User: The target is the bacterial flagellar secretion chaperone FliS.

Target sequence: MIYSEEKKMNYQKMQNNYLQNQVMSASPNKLIEMLLQAAIKNIKLAVIALEKEELSQAHQQFVKAQNILLELRVSLDREQGGAIAEDLDQLYGYMYEQLVSANVQKEAAPAETVVPLLSELLESWQTITQ

Starting minibinder: SNEEAMERLLDLLIDLLIGDEDTEEGKEEAKLTYEALYEKGKELYEEHPTEELKKIIEYIEENPDNDNPREVKELLREFQREIWRISQ

A model of the two together, with the target as the first chain:
């Protein structure tokens, strides 16, 4: 009993230490990657919450994903990014509007259209920055 | 500016990492982050003995148990800003 609880705490502590160390050593490119992953996670959790009719939880999860997209959009360097930054701005805007629609209507379908777009963006980002 | 954008993204990531202040999960995440900050801060200080790292380490040694998400988030922001400064 006592040893089992201590081992469980050690596993949780090791997991959290790994995540904390990733943030503490995150380059700007890794930071964006982690935010894209967090957006996908929160959208999926919001959809699950909708299926369970946990509307307050769905709202909180959608707002987290919406805020990530807003900040990524605001952080774009339009002067140095040119046409690529313009395309990303439009893509972030579209995804944001879909998440707002899903959240307001409490419907999963608009949110489910965003997940593959974010996944493709994440893969492209990982390829360019590796 | 790019620095302002990166700080906003960092703030958002820290908020996602350390959850809601009102939850047991947020407090536990804060406590674990605080412990990791101390260990990492000491490790980095040995290589880069900056005044800011020293202040962070001394604060943690004087306040060894901290599960306050707001305080830990702010300390993590200070720590990450110092890491980025050292890397430049």

Nothing here is measured: the structures and all effects on binding are a model's predictions.

How does Leu16Tyr, in the binder's first helix, fare?

Advisor: It ranks worse, so the starting design remains the baseline. Leu16 rests against the target's Lys64 and Ile68. The tyrosine cannot be placed reliably, so its contacts offer no explanation.

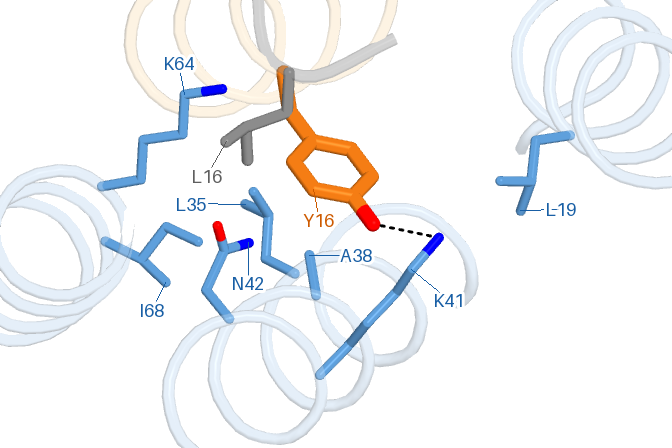
Leu16Tyr, with the old side chain gray, the new one orange and target residues blue, including Lys41, Lys64 and Ile68. Here and below, any dashes link polar atoms that lie close in one sampled model; some don't hold up in repeat predictions, and the text doesn't count them.

User: What about Gln80Ile, in helix 4?

Advisor: It ranks about the same and is not kept. Gln80 only grazes the target from Val23 to Ala26, and isoleucine just brushes Val23, so there seems little to lose or gain.

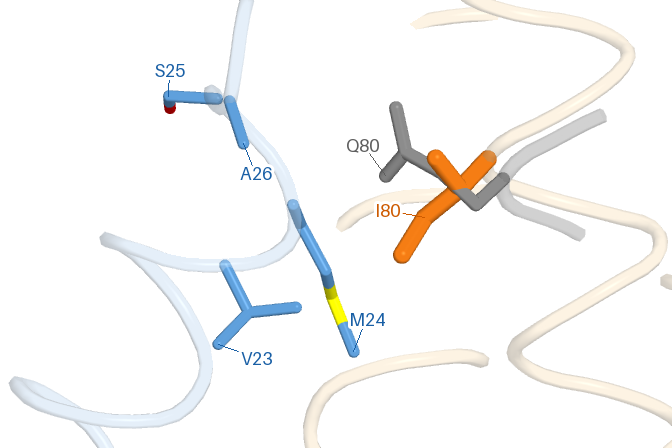
Gln80Ile beside target residues Val23 to Ala26.

User: And Met6Trp, in helix 1?

Advisor: The calculation disfavors it, and Met6 stays. Methionine lies against the target's Pro28, whereas tryptophan's position is uncertain. The rigid double ring may be too bulky for this spot.

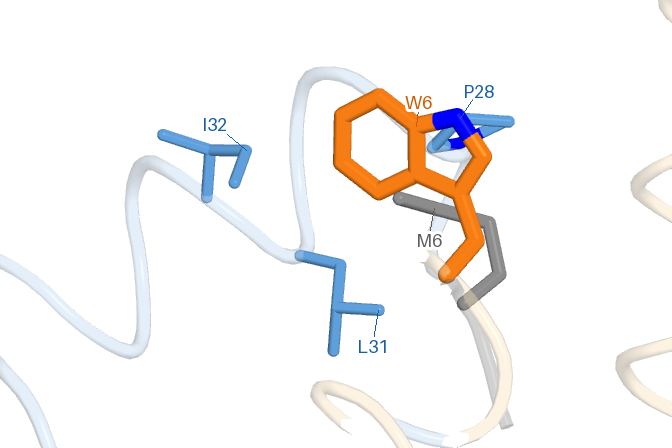
Met6Trp with the target's Pro28, Leu31 and Ile32.

User: What does Leu16Glu do?

Advisor: This mutant ranks better and becomes the baseline. Where leucine meets the target's Lys64 and Ile68, glutamate lies against Ala38, forms a salt bridge with Lys41 and hydrogen-bonds to Asn42. These polar partners suit a carboxylate and probably outweigh the losses nearby: binder Leu9 leaves target Ser75, and binder Leu12 trades target Leu35 for Asn67.

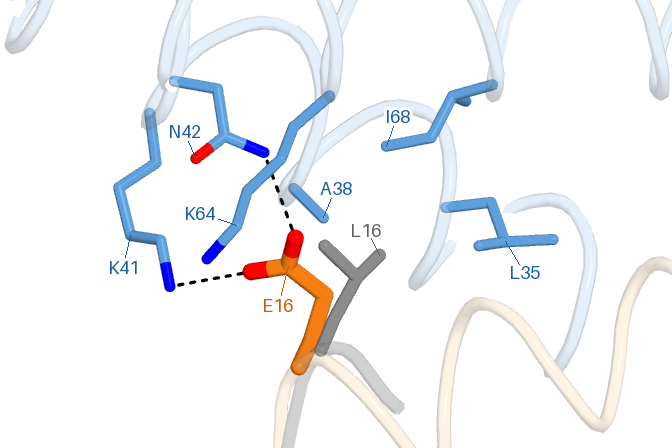
Leu16Glu with the target's Ala38, Lys41, Asn42, Lys64 and Ile68.

User: How about Leu13Met, a turn away on that helix?

Advisor: It is favored and carried forward. Methionine keeps leucine's contacts with the target's Leu31, Met34 and Leu35 but gives up Val23. Binder Thr33 also loses its hydrogen bond to target Gln20, and binder Ile83 loosens from target Met24. Losses alone don't explain the gain, though a flexible chain may fit this hydrophobic patch more comfortably.

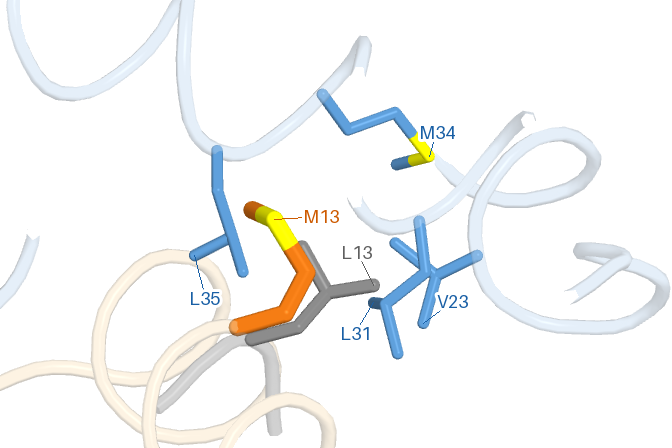
Leu13Met among the target's Val23, Leu31, Met34 and Leu35.

User: What happens with Glu16Leu, now that Met13 is present?

Advisor: The reversal ranks worse, so Glu16 stays. Leucine returns to the target's Lys64 and Ile68, abandoning Ala38, Lys41 and Asn42. Extra packing by binder Leu9, Leu12 and Leu17 does not compensate, which supports the value of glutamate's polar bonds.

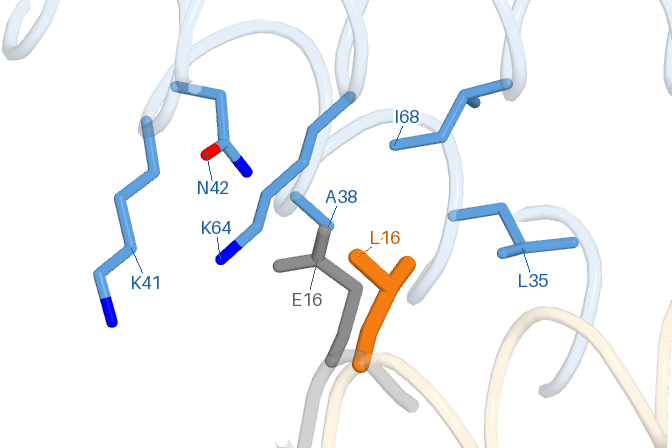
Glu16Leu with the target's Ala38, Lys41, Asn42, Lys64 and Ile68.

User: And Ile83Phe, in helix 4?

Advisor: The calculation favors it, and it joins the baseline. Isoleucine hardly reaches the target's Met24, while phenylalanine settles against Ser25, plausibly through its longer reach. Binder Leu32 also gains contact with target Lys13, and binder Thr33 recovers its hydrogen bond to target Gln20.

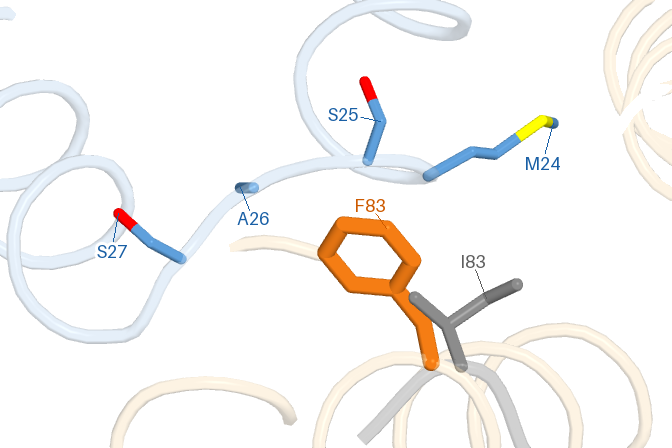
Ile83Phe beside target residues Met24 to Ser27.

User: What about Glu29Asn in helix 2 together with Phe79Tyr in helix 4?

Advisor: The pair ranks better, and both are kept. Binder residue 29 still only skims target Gln20, and either ring at 79 sits against target Met24. Binder Lys40 gains target Asn21, while binder Leu32 loses target Lys13. The contacts give no clear cause, and neither change can be credited alone.

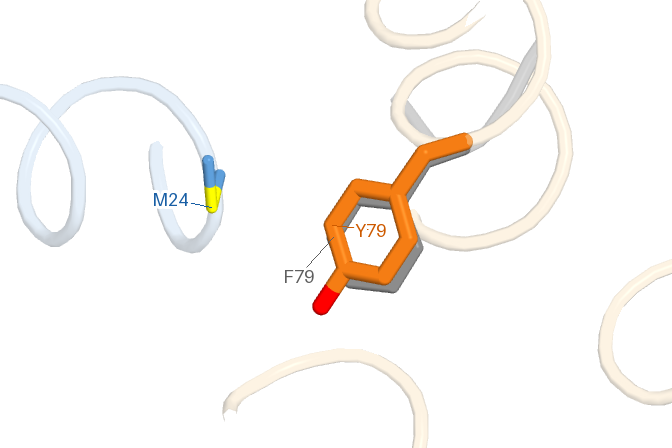
Phe79Tyr with the target's Met24.

User: How does Glu78Lys, in helix 4, compare?

Advisor: The ranking is essentially unchanged, and Glu78 stays. Neither side chain makes lasting contact with FliS, which is probably why reversing the charge matters little.

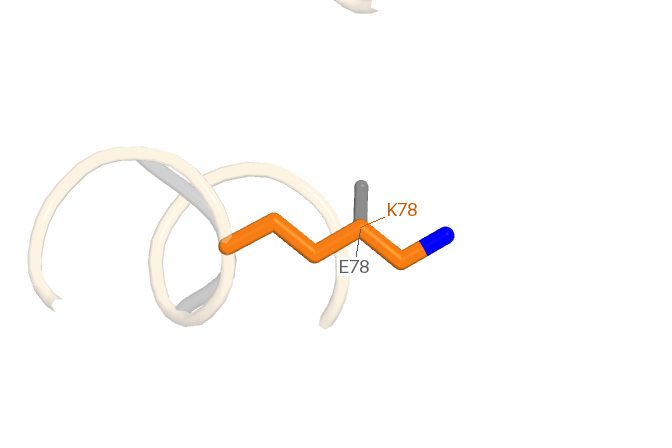
Glu78Lys, with no target residue near enough to draw.

User: And Leu10Ile, in helix 1?

Advisor: It is disfavored and dropped. Both isomers only brush the target's Leu31, but binder Gln80 shifts its hydrogen bond from the backbone of target Ala26 to that of Val23. Isoleucine branches close to the backbone and may sit less well in the helix, though the contacts leave the cause open.

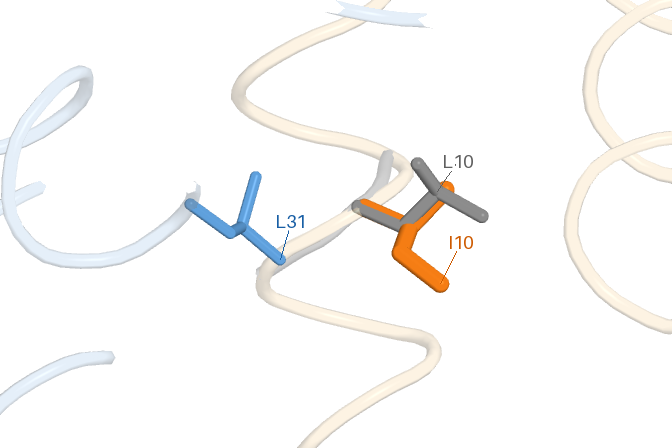
Leu10Ile near the target's Leu31.

User: What of Arg8Ala in helix 1 combined with Thr33Gln in helix 2?

Advisor: This mutant ranks far worse, and neither change is kept. Alanine still touches the target's Glu71 but cannot form arginine's salt bridge with it. Glutamine, like threonine, lies against target Gln20. The lost charge pair is a plausible cause, but the effects of the two changes cannot be separated.

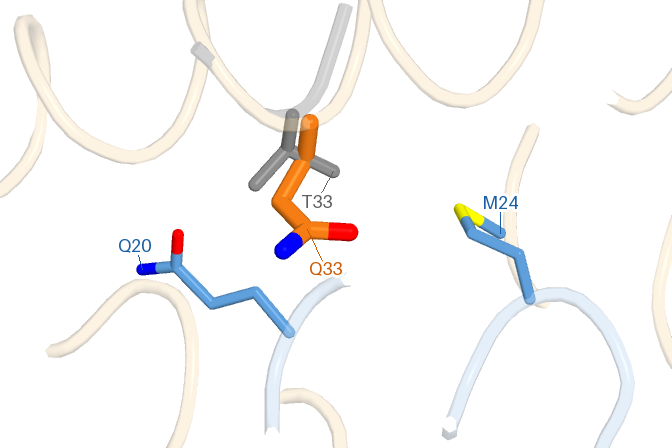
Thr33Gln with the target's Gln20 and Met24.

User: How does Gln80Val fare?

Advisor: It ranks better and becomes the baseline. Glutamine's hydrogen bond to the backbone of target Ala26 gives way to light contact with Val23 and Met24, which doesn't explain the gain. Since the similar isoleucine is neutral on an earlier baseline, valine's smaller size or the altered surroundings may matter.

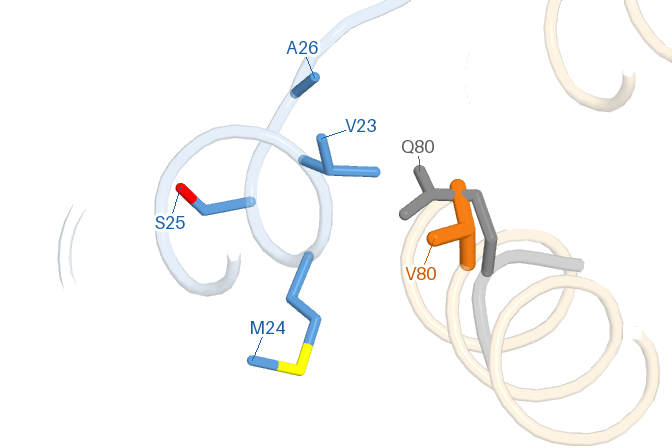
Gln80Val beside target residues Val23 to Ala26.

User: And Leu9His, in helix 1?

Advisor: It comes out about level, so Leu9 stays. Leucine nestles among the target's Leu31, Leu35, Glu71, Leu72 and Ser75. Histidine meets Leu31, Ile32, Leu35 and Glu71 and hydrogen-bonds to Glu71 and Ser75. Binder Leu10 and Asn29 gain contacts while Ala5 and Leu12 lose some, so the trades may cancel at this partly polar site.

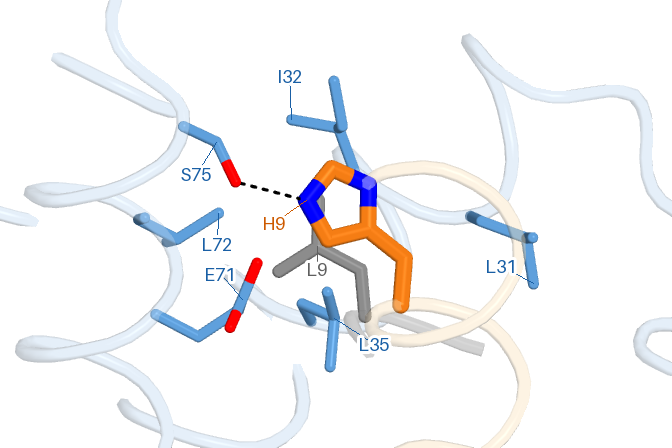
Leu9His among the target's Leu31, Ile32, Leu35, Glu71, Leu72 and Ser75.

User: What does Phe83Trp do?

Advisor: The calculation has no real preference, and Phe83 remains. Both rings rest on the target's Ser25, and the larger one finds no new partner.

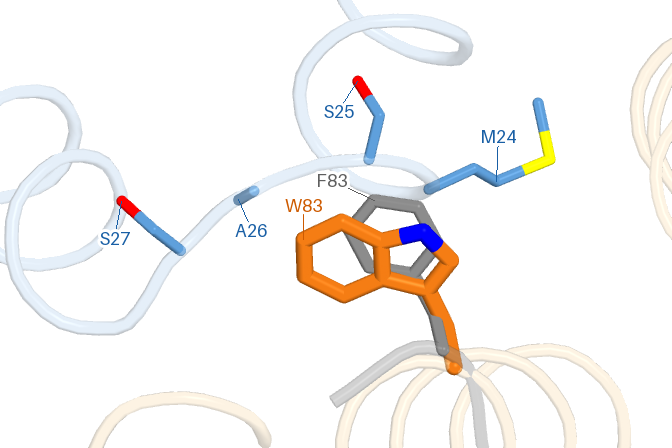
Phe83Trp beside target residues Met24 to Ser27.

User: How about Leu37His, in helix 2?

Advisor: It is strongly disfavored, so Leu37 stays. Histidine keeps leucine's contact with target Met24, but neighboring binder Ala36 loses its own. A polar, flat ring probably fits poorly in the hydrophobic cluster around that methionine.

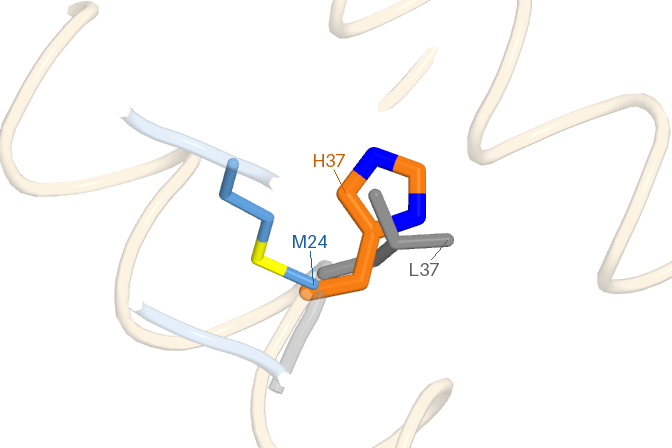
Leu37His with the target's Met24.

User: And Asn29Phe?

Advisor: It ranks worse and is set aside. Asparagine only skims target Gln20, whereas phenylalanine lies against target Asn16, and binder Glu28 gains a salt bridge with target Lys13. However, binder Leu17, Leu32 and Thr33 lose their respective contacts with target Val23, Asn16 and Gln20, suggesting that the ring displaces existing packing.

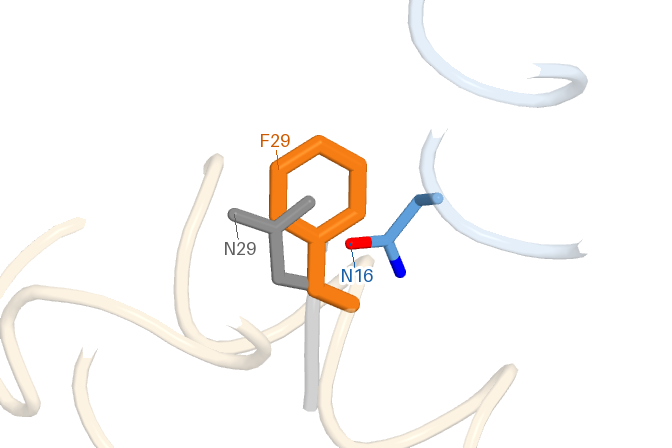
Asn29Phe with the target's Asn16.

User: What about Lys40His, in helix 2?

Advisor: It ranks about even, and Lys40 stays. Histidine keeps lysine's contacts with the target's Asn21 and Met24 and adds a hydrogen bond to Asn21. Binder Leu76 gains target Val23, but binder Ala36 loses target Met24, perhaps offsetting those additions.

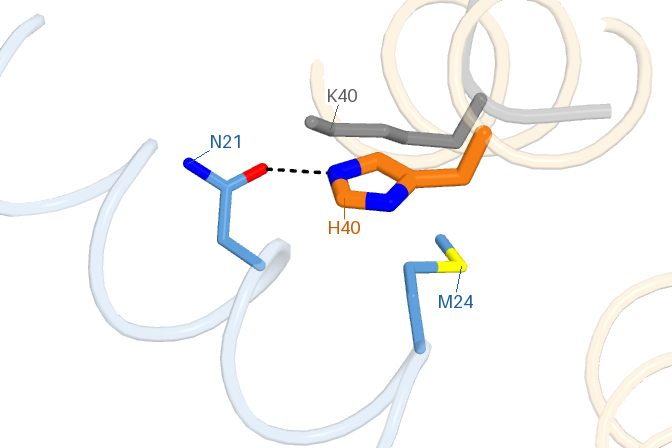
Lys40His with the target's Asn21 and Met24.

User: Which design is best overall, and what does FliS want from a binder?

Advisor: The best carries Leu13Met, Leu16Glu, Glu29Asn, Phe79Tyr, Gln80Val and Ile83Phe. It ranks far better than the start, and its interface is predicted with confidence.

Final sequence: SNEEAMERLLDLMIDELIGDEDTEEGKENAKLTYEALYEKGKELYEEHPTEELKKIIEYIEENPDNDNPREVKELLREYVREFWRISQ

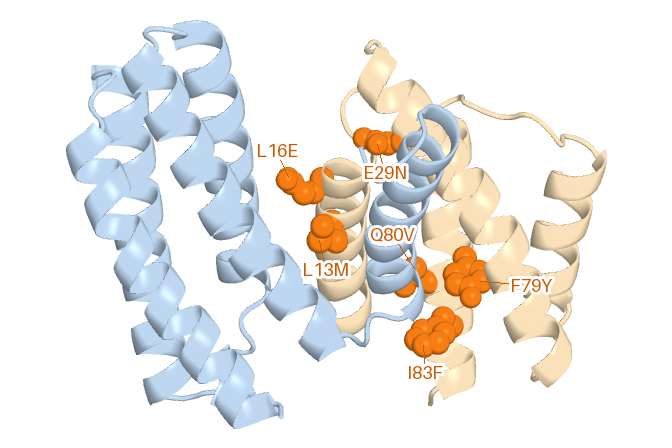
The final complex, with the target pale blue, the binder pale orange and side chains that differ from the start as orange spheres.

On binder helix 1, the predictions favor hydrophobic Met6, Leu9 and Met13 against the target patch formed by Pro28, Leu31, Met34 and Leu35, although histidine is tolerated at 9. Complementary charges flank them: binder Glu16 pairs with target Lys41 and Asn42, and binder Arg8 with target Glu71, though arginine's own contribution is not isolated.

Helices 2 and 4 surround the target's Met24 with binder Ala36, Leu37, Lys40, Leu76 and Tyr79, and nonpolar leucine is strongly preferred to histidine at 37. Nearby, the calculation favors a small valine at 80 and an aromatic ring at 83 against target Ser25, while binder Trp84 hydrogen-bonds to the backbone of target Ala26.

The predictions argue against tryptophan at binder position 6, isoleucine at 10, leucine or tyrosine at 16 and phenylalanine at 29, and most strongly against histidine at 37 and the combination of Arg8Ala with Thr33Gln.